Designing an antibody Fv against ribosomal protein uL29

The target is uL29, a protein of the large ribosomal subunit.

Target sequence: MPKLKSDELRKLKDEELQEKLFELRAELVKLKSAAKRGTLRKETGKIRAIRRSIARIITLINERK

The starting binder is an antibody Fv: VH: QVQLQESGPGLVKPSETLSLTCTVSGFSRSSGIFSWIRQPPGKGLEWIGYIFYGGSSNFHSPLKSRVTISVDTSKNQFSLKLSSVTAADTAVYYCAKGKPIALAGGDVGPFYFYWGQGTLVTVSS VL: DIQMTQSPSSLSASVGDRVTITCRASENINNGLAWYQQKQGKAPKLLLYAADKLEDGVPSRFSGSGSGTDYTLTISSLQPEDFATYFCQHSDPLQSTFGQGTKLEIK

Computed backbone of the complex, before any changes:
């Protein structure tokens, strides 16, 4: 799972941001599936962190429009 | 001008591990979606799996227990290991670089804009 | 997993013909589909992605249409260099599936 901070994300080109967004969304799908199977507590924390990263990337994409 | 080139042994014995490397050039180092796709002689294409530059991966379900895909970011390489091979694993193996596509209804893809030339791997005693 | 069924499996046509190849998904794939051309002995080449988007450098005689489960590749006027095998592909974050292919031959 990639762990990029705001400053690192700002260095990415638009195409790279789209690829990171896709990667995080794919990981979110996998984690939600695993949480349903009984590792819910640990996966909930990861899910929240990924959602925050997704929101940050969407904000950056929109700022560049 | 992204370019991909497969390398590795062309002959593998049954029950052993098939191991291939894809070298990528003309590419940014901060992201990417890289896939292995194979084609048995005279047959169609079969997706094996992909890996993100960051190391997260997804695999074709029937192959999942036998497949490892990894990235070496220092060499701009990604690799395939397929364990316990049989004659059914004889194929041309392609590496490819994909892109996701943003649509109003959600993202789709990845779709493979860049392909290596392919390498034949034969599984034979 | 999602299955992709192409039809026809093979097709004979003449230069100048309009050619249509179809691909049906086992469930709605929301335009998560691409078309590839493969000439004998070579890697596949992307023609269209996201159902109807033409890749750079691909002639405008190639077009894609469809939605939901049913998708179509059309070649409006067949050229000699278009004789090849064509594959559709569904792709989403978790999985990817190719159709079995359509071989397009000279009549």
């Amino acid at each position: 799972m990639p762990k990029l901070k705001s400053d690192e994300l700002r260095k990415l080109k638009d195409e790279e941001l789209q690829e990171k967004l896709f990667e995080l969304r794919a990981e979110l799908v996998k984690l939600k599936s695993a949480a349903k199977r009984g590792t819910l507590r640990k996966e909930t924390g990861k899910i929240r962190a990924i959602r925050r990263s997704i929101a940050r990337i969407i904000t950056l994409i929109n700022e560049r429009k | 001008q992204v370019q991909l080139q497969e390398s590795g042994p062309g002959l593998v014995k049954p029950s052993e591990t098939l191991s291939l490397t894809c070298t990528v050039s003309g590419f940014s180092r901060s992201s990417g979606i890289f896939s292995w796709i194979r084609q048995p002689p005279g047959k169609g294409l079969e997706w094996i799996g992909y890996i993100f530059y960051g190391g997260s991966s997804n695999f074709h379900s029937p192959l999942k227990s036998r497949v490892t895909i990894s990235v070496d970011t220092s060499k701009n390489q990604f690799s395939l290991k397929l364990s316990s091979v049989t004659a059914a694993d004889t194929a041309v193996y392609y590496c490819a670089k994909g892109k996701p596509i943003a649509l109003a209804g959600g993202d789709v893809g990845p779709f493979y804009f860049y392909w290596g030339q392919g390498t034949l791997v034969t599984v034979s005693s | 997993d999602i299955q992709m069924t192409q039809s026809p499996s093979s097709l004979s046509a003449s230069v100048g013909d309009r050619v249509t190849i179809t691909c049906r998904a086992s469930e709605n794939i929301n335009n998560g589909l691409a078309w590839y051309q493969q000439k004998q002995g070579k890697a596949p080449k992307l023609l269209l992605y996201a159902a109807d988007k033409l890749e750079d450098g691909v002639p405008s005689r190639f077009s894609g249409s469809g939605s939901g489960t049913d998708y179509t590749l059309t070649i409006s006027s067949l050229q000699p260099e278009d004789f090849a095998t064509y594959f559709c592909q569904h792709s989403d974050p978790l999985q990817s599936t190719f159709g079995q292919g359509t071989k397009l031959e000279i009549k």

The site is helical. It presents a hydrophobic patch (L21, F22, A26, V29, I58, I61) alongside acidic E15, E16, E19 and E23, basic R25 and K30, and polar Q18 and N62. Binder residues carry H: for the heavy chain or L: for the light chain and are numbered sequentially along each; target residues have no prefix. All structures and binding effects here come from prediction rather than measurement. Each candidate is built from and compared with the incumbent, the best design so far.

1. The H:S31→K/H:P110→L variant should bind more tightly than the starting design. In CDR-H1, serine lies against E16 and hydrogen-bonds to E19, whereas lysine only grazes E19. In CDR-H3, leucine retains proline's contact with F22. The pose shifts, bringing H:Y50 against F22 and H:P100 and H:A102 against Q18, while H:K97 loses its salt bridge to E19. The new packing may outweigh the lost polar contacts. Both mutations are carried forward.

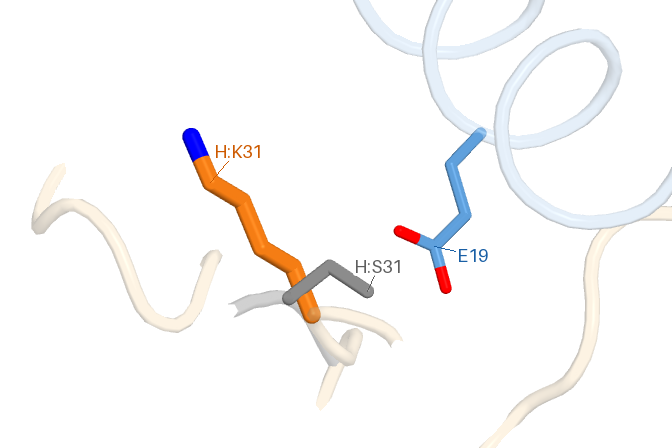
H:S31→K near E19, with the old binder laid onto the new pose, the old side chain gray, the new one orange and target residues blue. The close-ups each come from a single predicted structure, whose polar contacts are dashed; the text goes by what most predictions agree on, which may be fewer bonds.

2. H:N58→E/H:V108→W appears, in the model, to impair binding. Glutamate turns a marginal CDR-H2 contact into a salt bridge with K30. Tryptophan keeps valine's contacts with L21, F22 and R25 and adds a hydrogen bond to Q18, but H:A102 leaves Q18. The large ring may crowd CDR-H3. The incumbent stays.

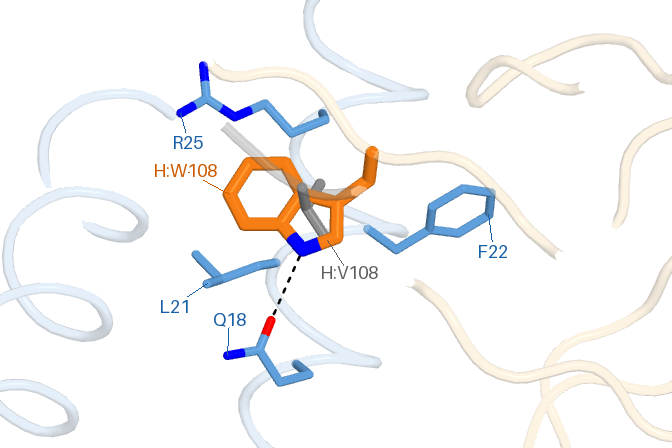
H:V108→W with Q18, L21, F22 and R25.

3. With H:I33→V/H:L110→Y, predicted binding falls sharply. Both original side chains rest against F22; one becomes shorter, the other larger and more polar. The candidate cannot be placed reliably on the target, so its contacts offer no explanation, and it is dropped.

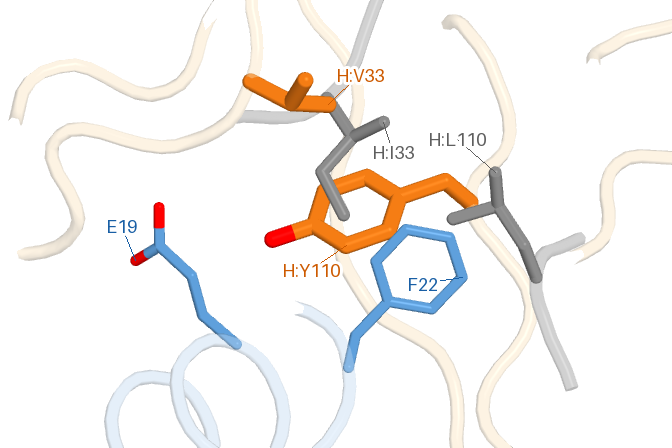
H:I33→V/H:L110→Y with E19 and F22.

4. H:S30→N/H:I33→M leaves the Fv a weaker predicted binder. Neither residue at H:30 engages the target consistently. Methionine still meets F22, and H:K31 gains a salt bridge to E16. The contacts do not explain the decline, although branched isoleucine may fit better than flexible methionine. The incumbent stays.

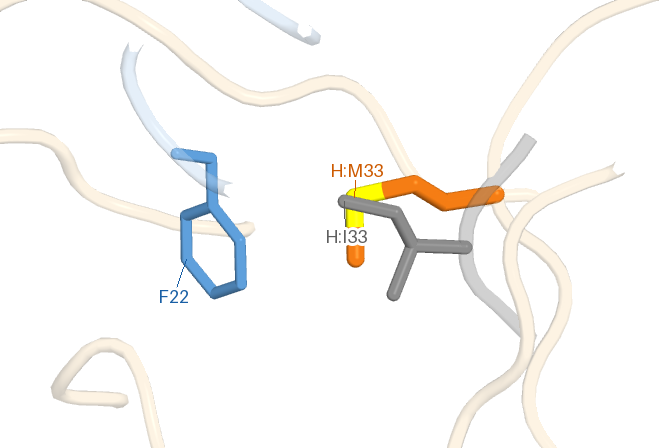
H:I33→M with F22.

5. The expected effect of H:Y50→I/H:I101→V is to weaken binding. Isoleucine loses the CDR-H2 tyrosine's contact with F22, and valine loses a faint one with Q18. H:K97 regains its salt bridge to E19, but this probably cannot replace an aromatic partner for F22. Neither mutation is kept.

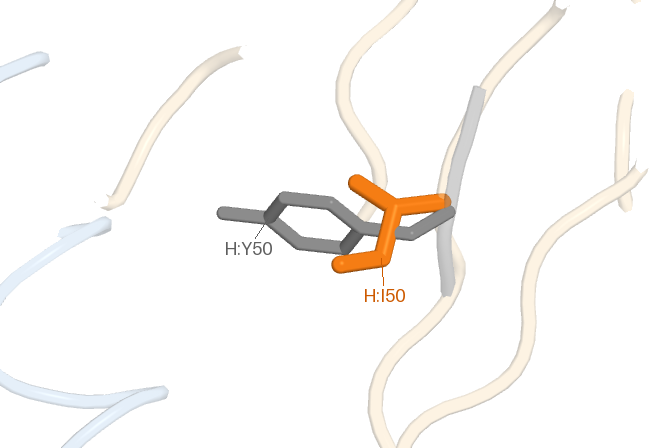
H:Y50→I, with the old binder laid onto the new pose and no target residue close enough to draw.

6. The H:P100→K/H:D107→G variant should bind far less tightly than the incumbent. Proline sits against Q18, E19 and F22, while aspartate just brushes L21 and R25. No dependable pose emerges for the candidate. Lysine may be too long for proline's place, and both mutations could loosen CDR-H3. The pair is discarded.

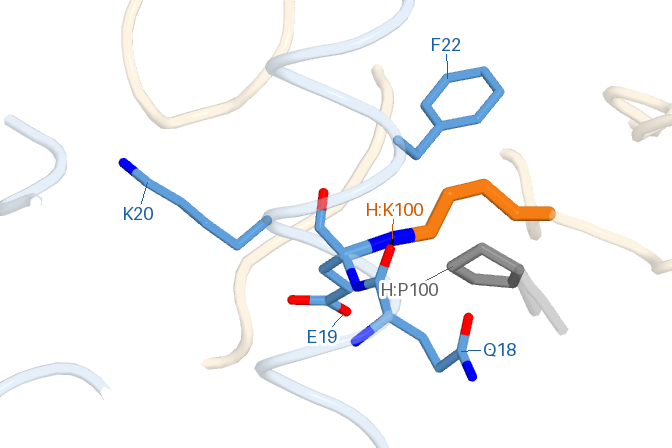
H:P100→K with Q18, E19, K20 and F22.

7. H:F52→M/H:A102→L is predicted to improve binding. In CDR-H2, methionine keeps phenylalanine's contact with E23 but gives up F22. In CDR-H3, alanine meets Q18 and I61, whereas leucine reaches L21, I58 and I61 and makes a backbone hydrogen bond to Q18. Fuller coverage of this hydrophobic patch is a plausible cause, though neither mutation is tested alone. This candidate becomes the incumbent.

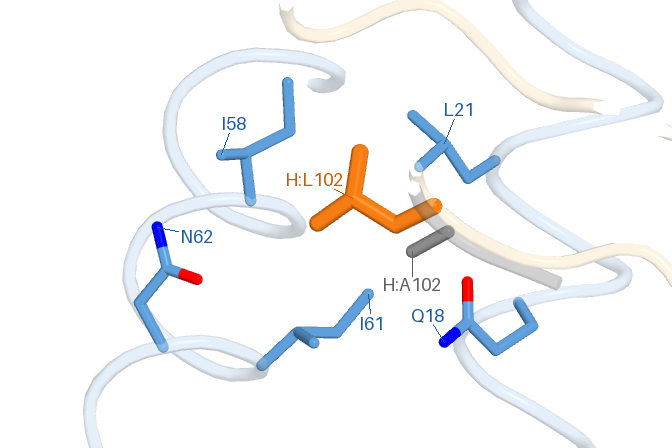
H:A102→L with Q18, L21, I58, I61 and N62.

8. With H:I33→W/H:V108→N, computed binding drops steeply. Tryptophan spreads from F22 onto E19 and E23, and asparagine hydrogen-bonds to R25 while remaining against L21 and F22. However, H:G32 loses its backbone bond to E19, and H:L102 leaves I58. Added bulk at H:33 and an amide against nonpolar surface may both be costly. The incumbent stays.

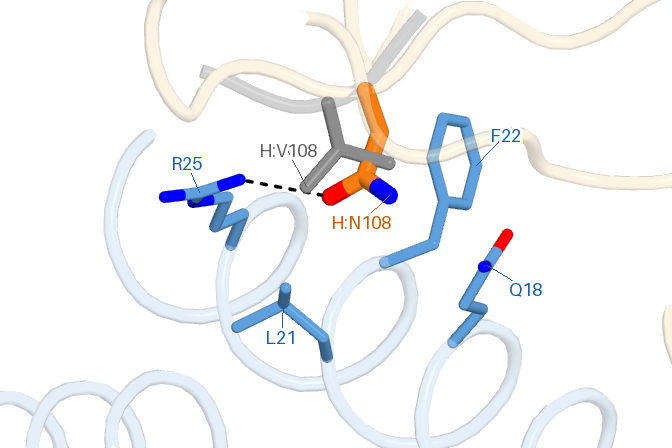
H:V108→N with Q18, L21, F22 and R25.

9. H:S30→N/L:P93→F makes the Fv a weaker binder in the prediction. In this incumbent, H:S30 touches E15 and hydrogen-bonds to E19; asparagine does neither. In CDR-L3, phenylalanine adds V29 to proline's contacts with F22, R25 and A26, but L:L94 loses A26 and K30, and H:N58 loses its bond to K30. The ring may displace its neighbors. Neither mutation is kept.

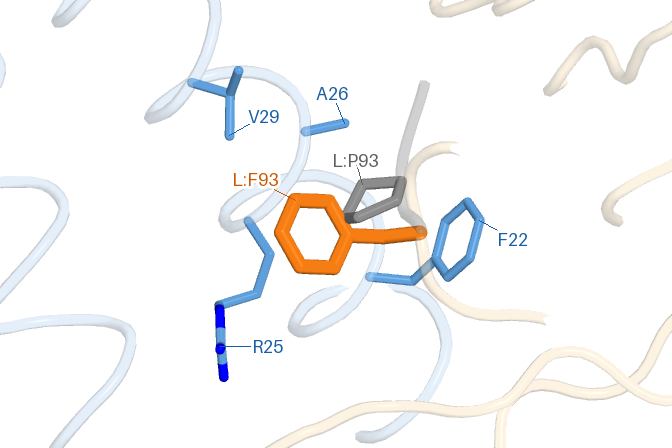
L:P93→F with F22, R25, A26 and V29.

10. The modelled effect of H:S56→Y/H:P100→Q is to weaken binding greatly. The CDR-H2 serine only skims E23, while proline lies against Q18, E19 and F22. The candidate finds no trustworthy pose. As with lysine, a longer side chain at H:100 is suspect, though tyrosine may contribute. The pair is discarded.

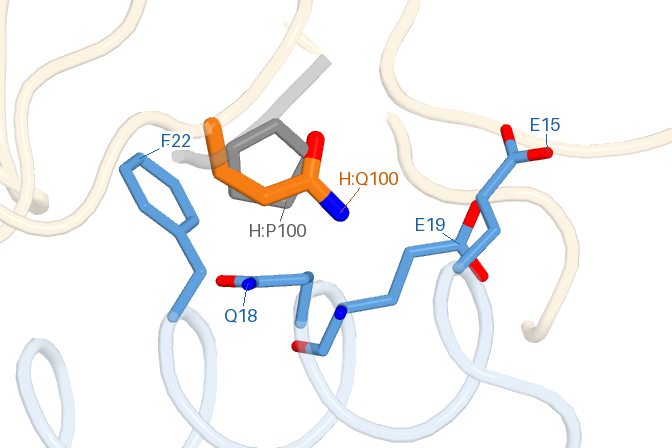
H:P100→Q with E15, Q18, E19 and F22.

11. The H:G32→Y/H:Y50→V variant should bind much less tightly than the incumbent. Glycine's backbone bond to E19 and the original tyrosine's contact with F22 both disappear, and neither replacement settles against the target. H:M52 now meets F22, apparently without making up the loss. The incumbent stays.

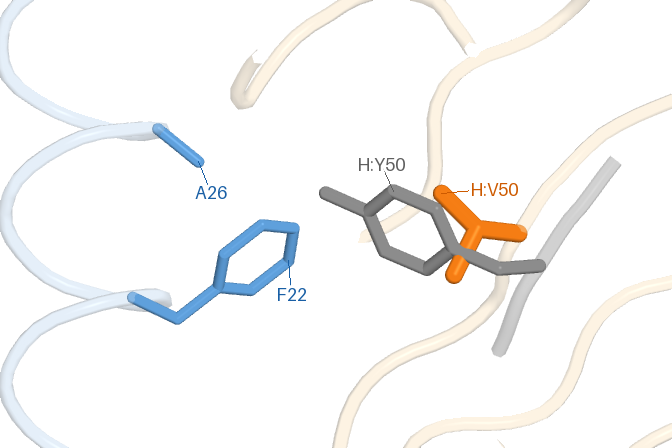
H:Y50→V with F22 and A26.

12. H:Y50→H/H:P100→L appears to impair modelled binding severely. Histidine still meets F22, and leucine keeps all of proline's partners. Yet H:L102 loses L21 and its backbone bond to Q18, suggesting that extra bulk at H:100 disturbs the loop. Salt bridges gained to E16 and R25 do not rescue the candidate, which is dropped.

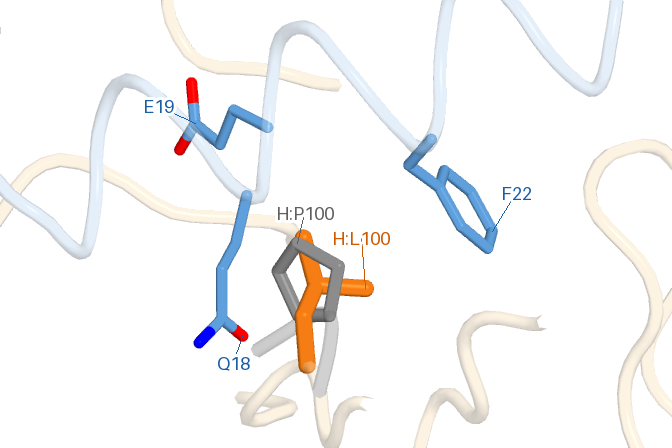
H:P100→L with Q18, E19 and F22.

13. With H:Y50→K/H:G106→M, predicted binding is far lower. Lysine lies against F22 but substitutes a charged, flexible chain for an aromatic ring, probably a poor exchange. In CDR-H3, methionine preserves glycine's backbone bond to R25 and reaches I58, while H:L102 loses L21. Neither mutation is kept.

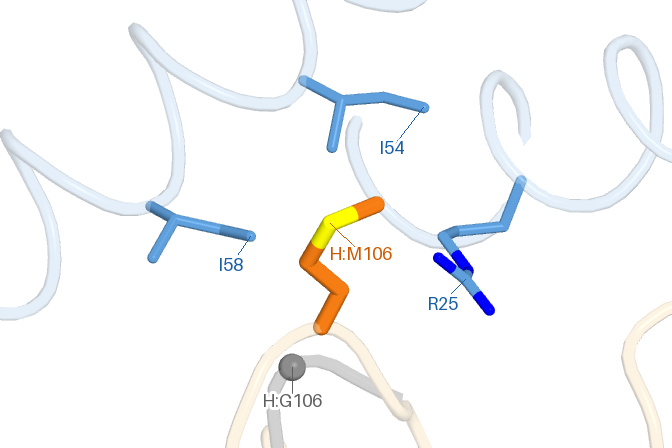
H:G106→M with R25, I54 and I58.

14. H:S30→F/H:G106→S leaves the Fv about an equally good predicted binder. Phenylalanine forfeits serine's contacts with E15 and E19, and H:G32 loses its bond to E19. The new serine adds a side-chain hydrogen bond to R25 alongside the backbone one, and H:D107 gains a salt bridge there. Gains and losses may cancel. The incumbent stays.

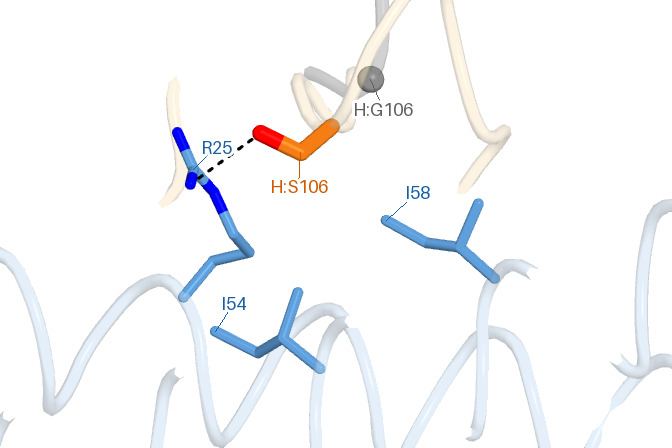
H:G106→S with R25, I54 and I58.

15. The expected effect of H:S56→T/H:P100→A is to strengthen binding. Threonine, like serine, stays at the fringe, brushing E23 and now A26. Alanine keeps Q18 and F22 but releases E19. H:K99 settles against E15, and H:L102 against Q18 while leaving L21. Unlike lysine, glutamine and leucine, alanine adds no bulk at H:100, which may let the loop seat better, though threonine could share the credit. Both mutations are carried forward.

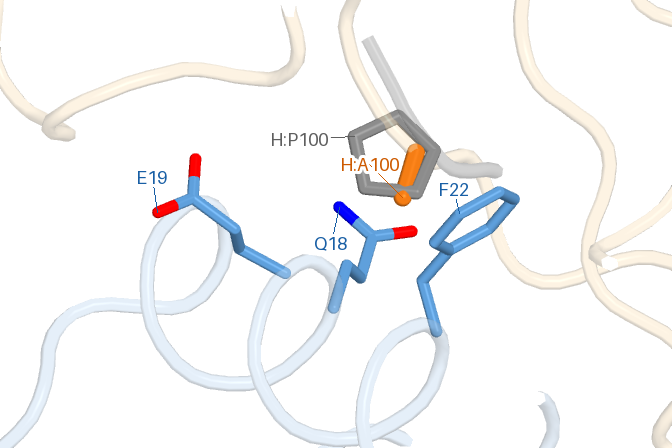
H:P100→A with Q18, E19 and F22.

16. The H:D107→R/L:P93→A variant should bind about as well as the incumbent. Arginine, like aspartate, makes only glancing contact with R25, which may be why reversing the charge is tolerated. Alanine preserves proline's contacts with F22, R25 and A26. The incumbent stays.

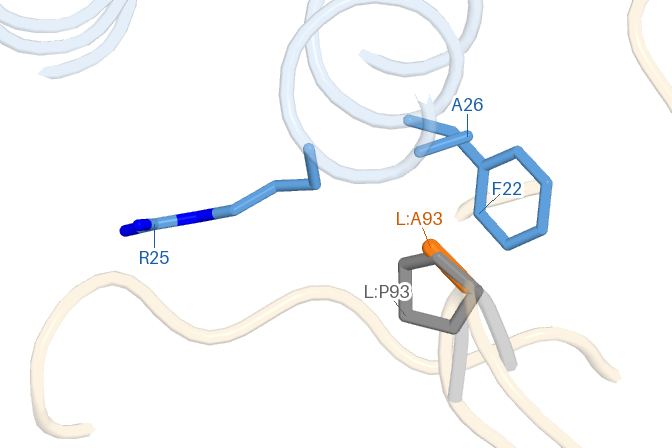
L:P93→A with F22, R25 and A26.

17. H:Y50→G/L:L94→M is predicted to impair binding. In CDR-L3, methionine expands leucine's faint contact with V29 into packing against A26, V29 and K30. Glycine, however, abandons F22, and H:S30 loses E15 and E19. Removing the tyrosine ring probably outweighs the light-chain gain, and the candidate is dropped.

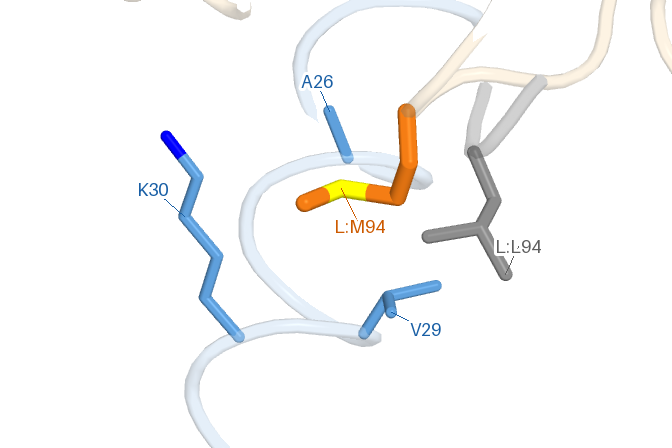
L:L94→M with A26, V29 and K30.

The best design is candidate 15, carrying H:S31→K/H:F52→M/H:S56→T/H:P100→A/H:A102→L/H:P110→L. It is predicted to bind far better than the starting Fv, and its interface is modelled with confidence.

Final sequence: VH: QVQLQESGPGLVKPSETLSLTCTVSGFSRSKGIFSWIRQPPGKGLEWIGYIMYGGTSNFHSPLKSRVTISVDTSKNQFSLKLSSVTAADTAVYYCAKGKAILLAGGDVGLFYFYWGQGTLVTVSS VL: DIQMTQSPSSLSASVGDRVTITCRASENINNGLAWYQQKQGKAPKLLLYAADKLEDGVPSRFSGSGSGTDYTLTISSLQPEDFATYFCQHSDPLQSTFGQGTKLEIK

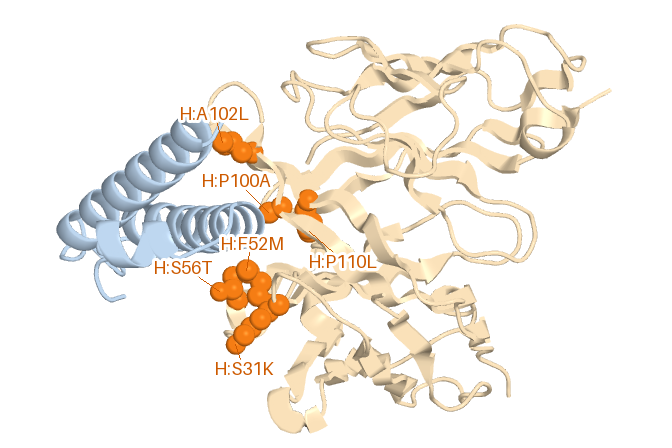
The final complex, with the target pale blue, the binder pale orange and the side chains that differ from the start as orange spheres.

The predictions favor a binder that surrounds F22 with closely fitting, largely nonpolar side chains: tyrosine at H:50, medium-sized aliphatic residues at H:I33, H:V108 and H:L110, and small ones at H:A100 and L:P93. They also favor leucine at H:102, reaching I58 and I61. Around this core, flexible H:M52 lies along E19 and E23, the backbones of H:G32, H:G106 and H:S57 hydrogen-bond to E19, R25 and K30 respectively, and H:S30 bonds to E15 and E19, though its replacement can be tolerated.

Because the mutations come in pairs, individual preferences remain inferences. Still, the predictions argue against replacing H:Y50, H:I33 or H:V108, enlarging H:100, or putting a bulky ring at H:32 or L:93. They also give little reason to trade the fit around F22 for extra salt bridges, which repeatedly appear in candidates expected to bind more weakly.